The starting design was a nanobody (VHH) set against a mostly helical patch of its target, a response regulator receiver protein from Cyanophyceae.

Target sequence: MNKVLVVDDSLTDRKVVSAYLEQAGLTVLDASSAEEAMDKLTQYQPSLIVLDVVMGGKSGFEMCRTLKAEQSTKPIPIILCSSKSTEADKMWGNVVGADAYLTKPVNRDELINKVKQLINR

Starting nanobody: QVQLVESGGGMVQPGGSLRLSCAASGFTVSDYAMSWVRRAPGKGPEWVSTIFPGDGDTSYADSVKGRFTISRDNAKNTLYLQMNSLKPEDTALYYCARAGSPDGSSPIDHWGQGTQVTVSS

Modelled complex:
């Protein structure tokens, strides 16, 4: 069973993304911060992470770089989601190792297509 | 106060090699994620490579993997790009760039003026 970890400090945004994924038949774990997400990653091995960039505390860029630098989490695909949509922001997603970058507001079909693509590779 | 000065560009034949240098001042190179970004005529900026602070983990765009090597010399506060097996499509203005924060949570915010690389027969 594929589990997707959703990390977003906005309750509203987190619930929207989680609902889209659940409606597509995926099991969702959620976290409201990078710190909570890192703690859950010691207990669970999700098939993919959907990660908000702009969060209080550690940003999604920093979290993504950390996960891609560690052997145990490096293979997990990461989709960054963000209201930040400049070309520099999208380029930085590539730099930190993200597998995809989606802009908010998140389009349901775009999200689900990308998630299934990255899980199935 | 932050200053990035690229050098080492020039004209080479396909298959040739060049080494680009970027002399940095106003900050310590090893404390920041440092990148090479290139811009071909008529095209937008394209990320090439990044070296991260600390132990110096590296990443590369797919188009240059296996051909280009990013490195730094902390004693000289200098970033390098070794470019081997050069192709005409590598022709571009190459920029040295620094991330906006030491932890990599901010996109690139400082650029040099660039050094031209031209690959043609």
């Amino acid at each position: 069973m594929n589990k997707v970890l959703v990390v977003d400090d906005s309750l509203t945004d987190r619930k929207v993304v989680s609902a889209y994924l659940e409606q597509a038949g995926l099991t969702v774990l959620d976290a409201s911060s990078a710190e909570e997400a890192m703690d859950k990653l010691t207990q669970y091995q999700p098939s993919l992470i959907v990660l908000d960039v702009v969060m209080g505390g550690k940003s999604g860029f920093e979290m993504c770089r950390t996960l891609k630098a560690e052997q145990s989490t490096k293979p997990i695909p990461i989709i960054l989601c963000s209201s930040k949509s400049t070309e520099a922001d999208k380029m930085w997603g590539n730099v930190v190792g993200a597998d995809a970058y989606l802009t908010k507001p998140v389009n349901r079909d775009e999200l689900i297509n990308k998630v299934k693509q990255l899980i199935n590779r | 106060q932050v200053q990035l000065v690229e050098s080492g560009g020039g004209m080479v034949q396909p298959g040739g090699s060049l080494r680009l240098s970027c002399a940095a001042s106003g900050f310590t190179v090893s404390d920041y994620a440092m990148s090479w970004v290139r811009r071909a005529p008529g095209k937008g900026p394209e990320w090439v490579s990044t070296i991260f602070p600390g132990d110096g983990d590296t990443s590369y765009a797919d188009s240059v993997k296996g051909r280009f090597t990013i490195s730094r010399d902390n004693a000289k506060n200098t970033l390098y790009l070794q470019m081997n097996s050069l192709k005409p499509e590598d022709t571009a203005l190459y920029y040295c760039a620094r991330a906006g924060s030491p932890d990599g949570s901010s996109p690139i915010d400082h650029w040099g003026q660039g050094t031209q690389v031209t690959v043609s027969s």

All structures, and all verdicts on binding, were computed rather than measured. Numbering is sequential along each chain and follows no antibody scheme.

The binder's framework residues Val37, Pro45 and Trp47 gathered around target Met91, with Trp47 also reaching Asn94 and Val95. In CDR2, Thr50 and Phe52 met target Val95, while target Arg65 lay against Phe52 and formed a salt bridge with Asp57. Target Trp92 was surrounded by Ala33 of CDR1 and Ala99, Pro107 and Ile108 of CDR3, and had a backbone hydrogen bond with binder Gly104. Binder Asp103 sat near the likewise negative target Glu62.

The CDR2 edit F52W was predicted to strengthen binding. Phe52 had covered target Arg65 and Val95; tryptophan kept both and reached Trp92 too, its broader ring probably covering more nonpolar surface. This design became the baseline.

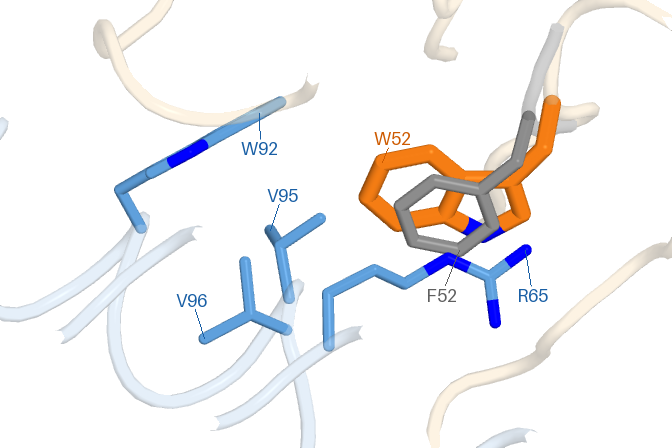
F52W, with the old side chain in gray, the new in orange, and target Arg65, Trp92, Val95 and Val96 in blue. In every panel, a dashed line is a polar contact in that particular model; some don't hold up in repeat predictions, and the text doesn't count them.

Combining D31S with the reversal W52F was predicted to weaken binding greatly. Position 31, in CDR1, made no lasting contact with either side chain, while Phe52 retained only target Arg65, losing Trp92 and Val95. The smaller ring was the likelier cause, though D31S may have contributed.

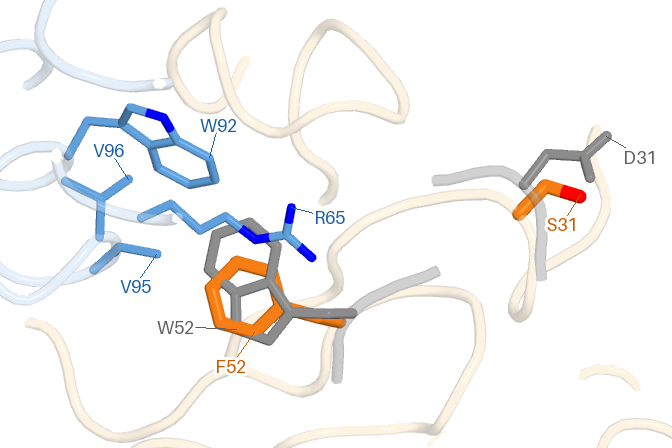
W52F and D31S, with target Arg65, Trp92, Val95 and Val96.

A33T with T50M also brought a large predicted weakening. In the baseline, binder Ala33 rested on target Trp92 and binder Thr50 on Val95. The variant could not be placed reliably, so crowding by the larger side chains was only a plausible explanation.

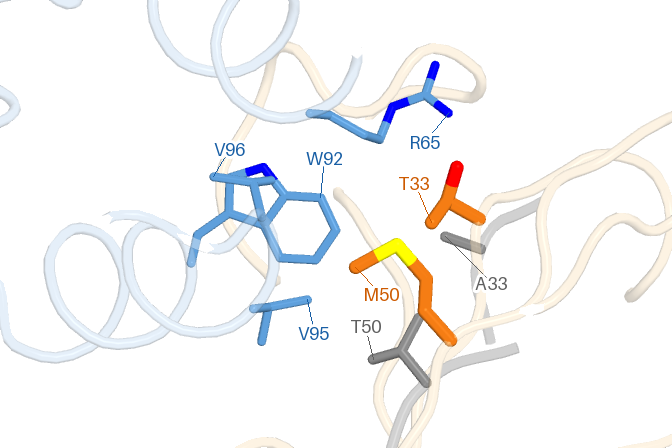
T50M and A33T, with target Arg65, Trp92, Val95 and Val96.

The design with D57T and S105P was predicted to bind more weakly. Thr57 gave up the salt bridge to target Arg65. In CDR3, Ser105 had grazed target Ser59, Phe61 and Glu62; proline grazed only Ser59 and Phe61, and neighbouring Gly104 lost its hydrogen bond to target Trp92. Either the missing charge or a stiffened loop could have been responsible.

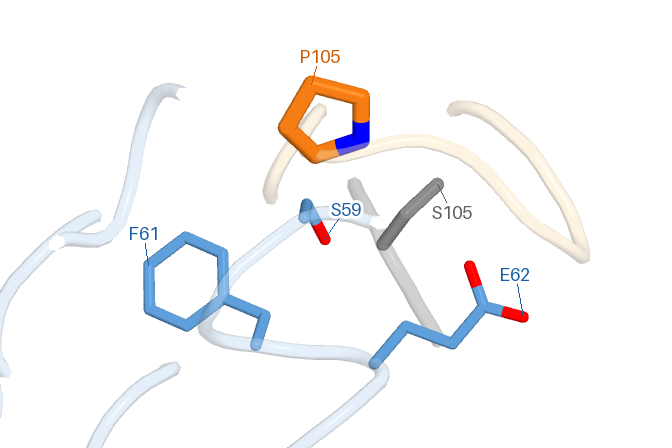
S105P beside target Ser59, Phe61 and Glu62.

Together, T50L and D103K were predicted to weaken binding sharply. Thr50 had contacted target Val95, and Asp103 had lain against target Glu62. Lysine might seem a natural partner for that glutamate, but no dependable pose emerged to show which edit was harmful.

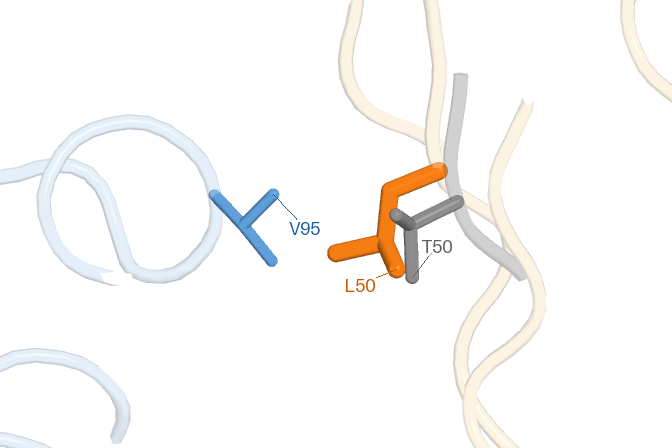
T50L beside target Val95.

Pairing W52F with S105D weakened predicted binding. Phe52 again held target Arg65 without Trp92 or Val95. Asp105 gained a hydrogen bond to target Ser59 but brought another negative charge near Glu62, which may have offset that gain.

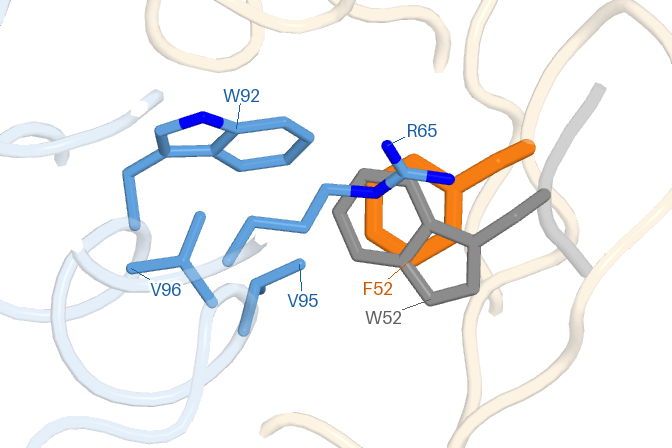
W52F against target Arg65, Trp92, Val95 and Val96.

Pairing A33P with D103N strengthened predicted binding. Pro33 only brushed target Trp92, where alanine had sat more closely. Asn103 stayed against target Glu62 without aspartate's negative charge. Relief of repulsion was the natural reading, although the edits were not tested separately. Both joined Trp52 in the baseline.

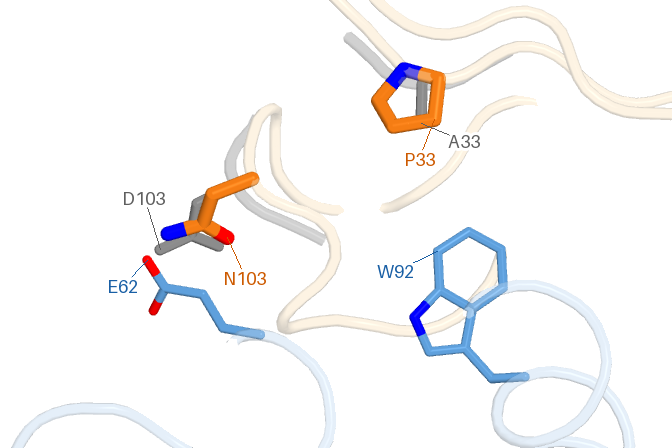
D103N and A33P, with target Glu62 and Trp92.

With S59K and P107L, binding was predicted to be much weaker. The binder's own Ser59, in CDR2, had skimmed target Val95, and Pro107 had rested on target Trp92. The variant had no trustworthy placement. Losing proline may have altered the shape of CDR3, but the lysine could not be excluded.

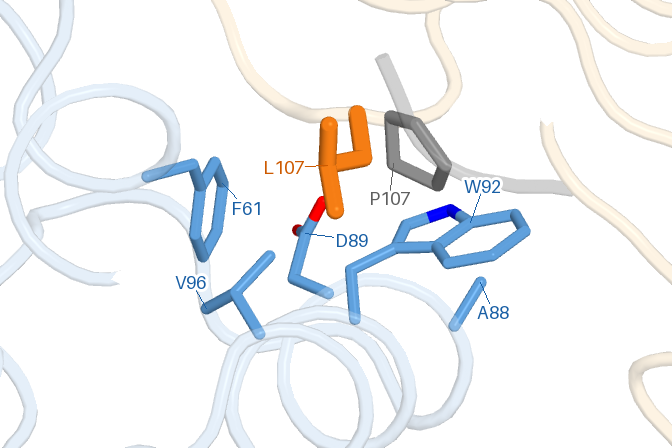
P107L among target Phe61, Ala88, Asp89, Trp92 and Val96.

P33A and A99S were predicted to weaken binding. Position 33 still touched target Trp92 lightly, Ser99 lay against it as alanine had, and binder Ser106 even gained a backbone hydrogen bond to it. These contacts did not explain the loss.

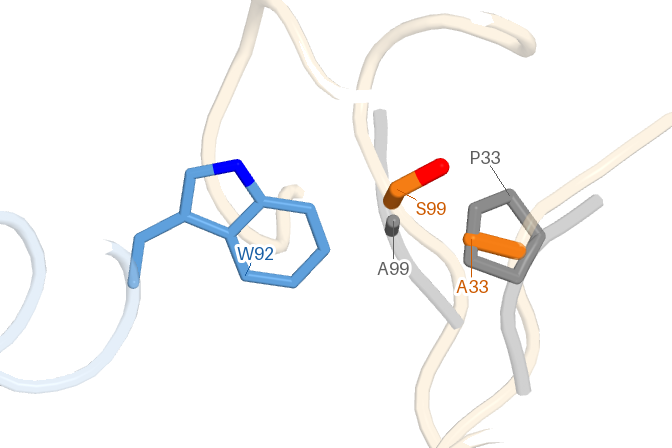
A99S and P33A around target Trp92.

The combination of N103K and P107I was predicted to weaken binding severely. It replaced CDR3 residues that had contacted target Glu62 and Trp92, respectively, and left no reliable model of the complex. This echoed the earlier designs that introduced Lys103 or removed Pro107, though neither change was ever made alone.

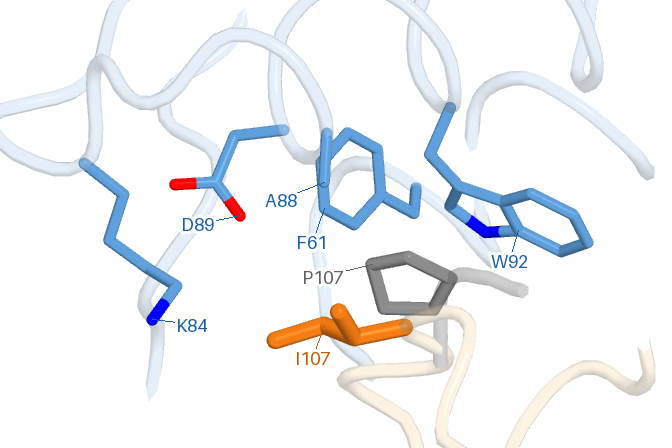
P107I among target Phe61, Lys84, Ala88, Asp89 and Trp92.

For G104K with S105H, the prediction was far weaker binding. Lys104 lacked glycine's backbone hydrogen bond to target Trp92 and merely grazed Ser59, while His105 kept only a faint contact with target Phe61. The nanobody shifted, and its Asn103 left target Glu62, suggesting that the loop could not accommodate this pair in its original position.

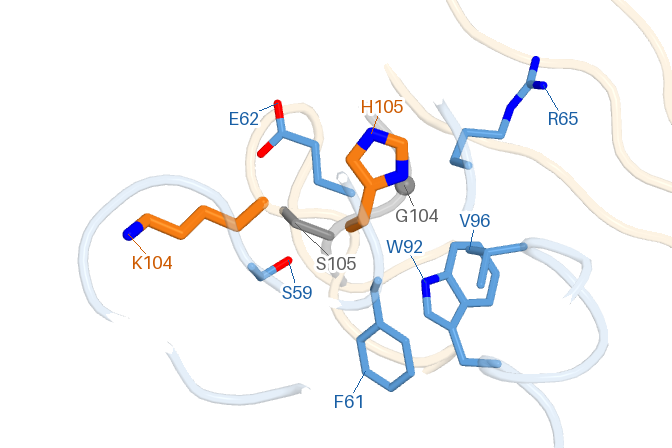
S105H and G104K, with target residues including Ser59, Phe61, Glu62 and Trp92.

W52T alone was predicted to weaken binding greatly. In the baseline, Trp52 now spanned target Arg65, Val95 and Val96. The threonine variant could not be positioned with confidence, but so short a side chain would be unlikely to cover that surface, consistent with tryptophan's advantage over phenylalanine.

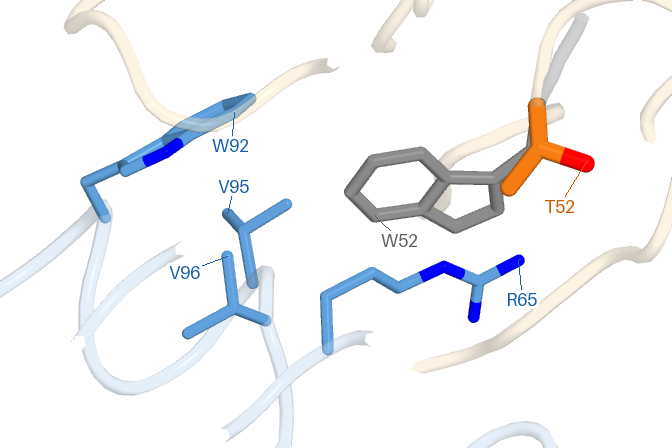
W52T laid onto the baseline pose, with target Arg65, Trp92, Val95 and Val96.

A design carrying A99S and G104N had weaker predicted binding. Ser99 stayed on target Trp92, and Asn104 kept the backbone hydrogen bond while reaching target Arg65. Binder Pro33 and Pro107 gained contact with target Trp92 and Ala88, respectively, but binder Trp47 lost Asn94. Both Ser99 designs fell behind, hinting that a hydroxyl suited this spot beside an aromatic ring poorly.

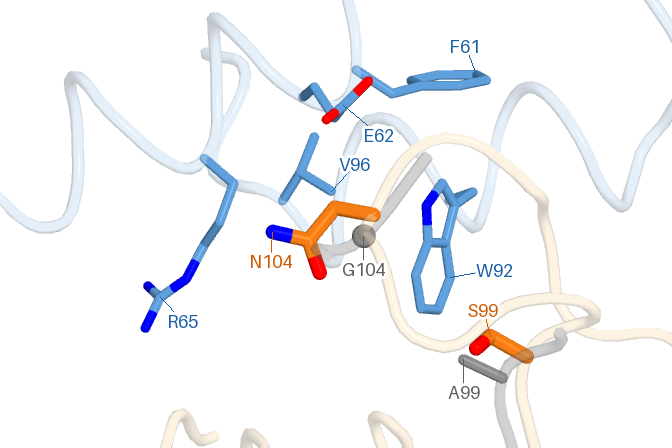
G104N and A99S, with target Phe61, Glu62, Arg65, Trp92 and Val96.

D57F with S106R was predicted to weaken binding. Phe57 replaced the salt bridge to target Arg65 with a glancing contact, and Arg106, like serine, hardly engaged target Trp92. Pro33 and Pro107 again settled against target Trp92 and Ala88, apparently without making up for the lost charge pair.

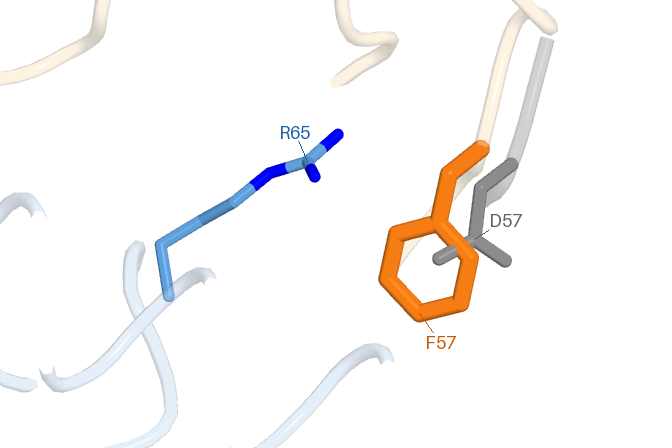
D57F beside target Arg65.

Introducing P33F and D57Y produced a steep fall in predicted binding, with no credible pose to inspect. Tyrosine could not reproduce Asp57's salt bridge to target Arg65, and phenylalanine may have been too large where Pro33 had brushed target Trp92.

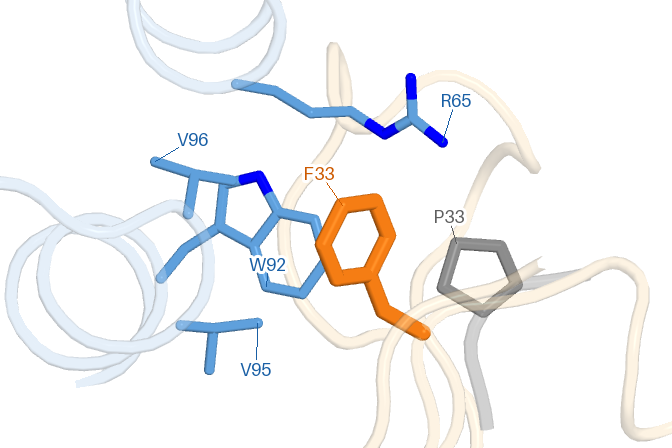
P33F with target Arg65, Trp92, Val95 and Val96.

G104R and S105I were predicted to weaken binding substantially. Arg104 traded the hydrogen bond to target Trp92 for a salt bridge with Glu62. Ile105 lay against target Phe61, Glu62, Arg65 and Trp92 and made a backbone hydrogen bond to Ser59. Binder Pro45, Ser106 and Pro107 gained contacts too, but Trp47, Thr50 and Trp52 lost target Asn94, Val95 and Val96, respectively. The hold on that helical stretch seemed to matter more than the additions.

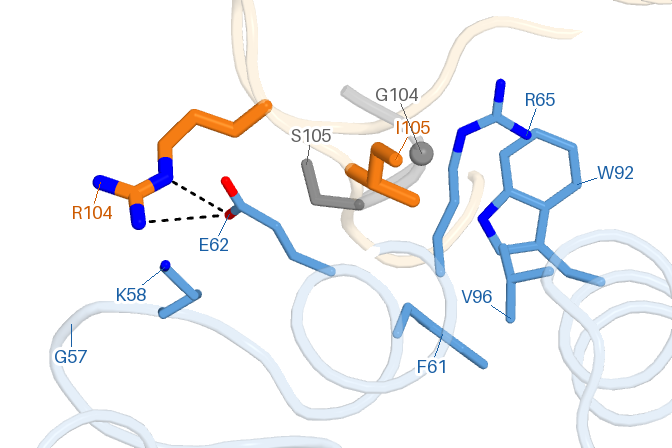
S105I and G104R, with target residues including Phe61, Glu62, Arg65 and Trp92.

S105R and I108F were predicted to strengthen binding. Where serine had made only light contacts, Arg105 lay along target Ser59 and Glu62, formed a salt bridge with Glu62 and hydrogen-bonded to the backbone of target Gly57. Phe108 kept isoleucine's contact with target Trp92 and extended to Met91 and Val95. Charge pairing and wider nonpolar coverage could each have helped, and both edits entered the baseline.

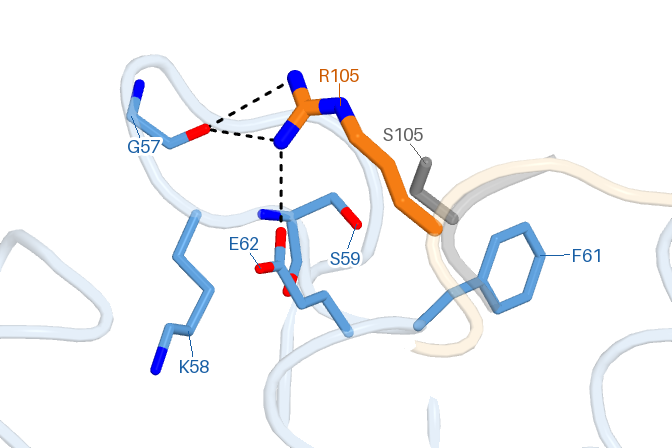
S105R with target Gly57, Lys58, Ser59, Phe61 and Glu62.

That design ranked highest in the series. It carried A33P, F52W, D103N, S105R and I108F, had a confidently modelled interface, and was predicted to bind far more strongly than the start.

Final sequence: QVQLVESGGGMVQPGGSLRLSCAASGFTVSDYPMSWVRRAPGKGPEWVSTIWPGDGDTSYADSVKGRFTISRDNAKNTLYLQMNSLKPEDTALYYCARAGSPNGRSPFDHWGQGTQVTVSS

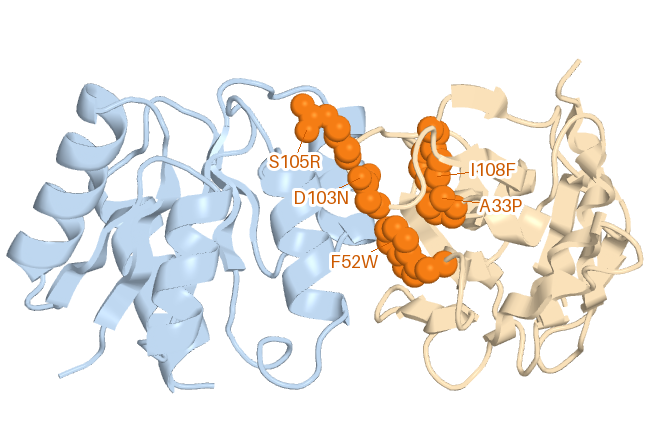
The final complex, with the target in pale blue, the binder in pale orange and side chains that differ from the start as orange spheres.

The predictions favored a binder that covered target Met91, Trp92, Val95 and Val96 with nonpolar side chains: Val37, Pro45 and Trp47 in the framework, Trp52 in CDR2, and Ala99, Pro107 and Phe108 in CDR3. The framework residues were never varied, and only the preference for tryptophan at 52 rested on single edits. Around this core, the favored design complemented the target's charges, with Asp57 facing target Arg65, and neutral Asn103 and positive Arg105 facing target Glu62. It also kept compact residues at binder positions 33 and 50, and Gly104 with its backbone hydrogen bond.

The clearest change to avoid was a smaller residue at 52. Paired edits also argued against bulk at 33 or 50, serine at 99, lysine at 103, long basic side chains at 104, and removing Asp57 or Pro107. Extra contacts elsewhere were not favored when they came with a looser hold on target Asn94 through Val96.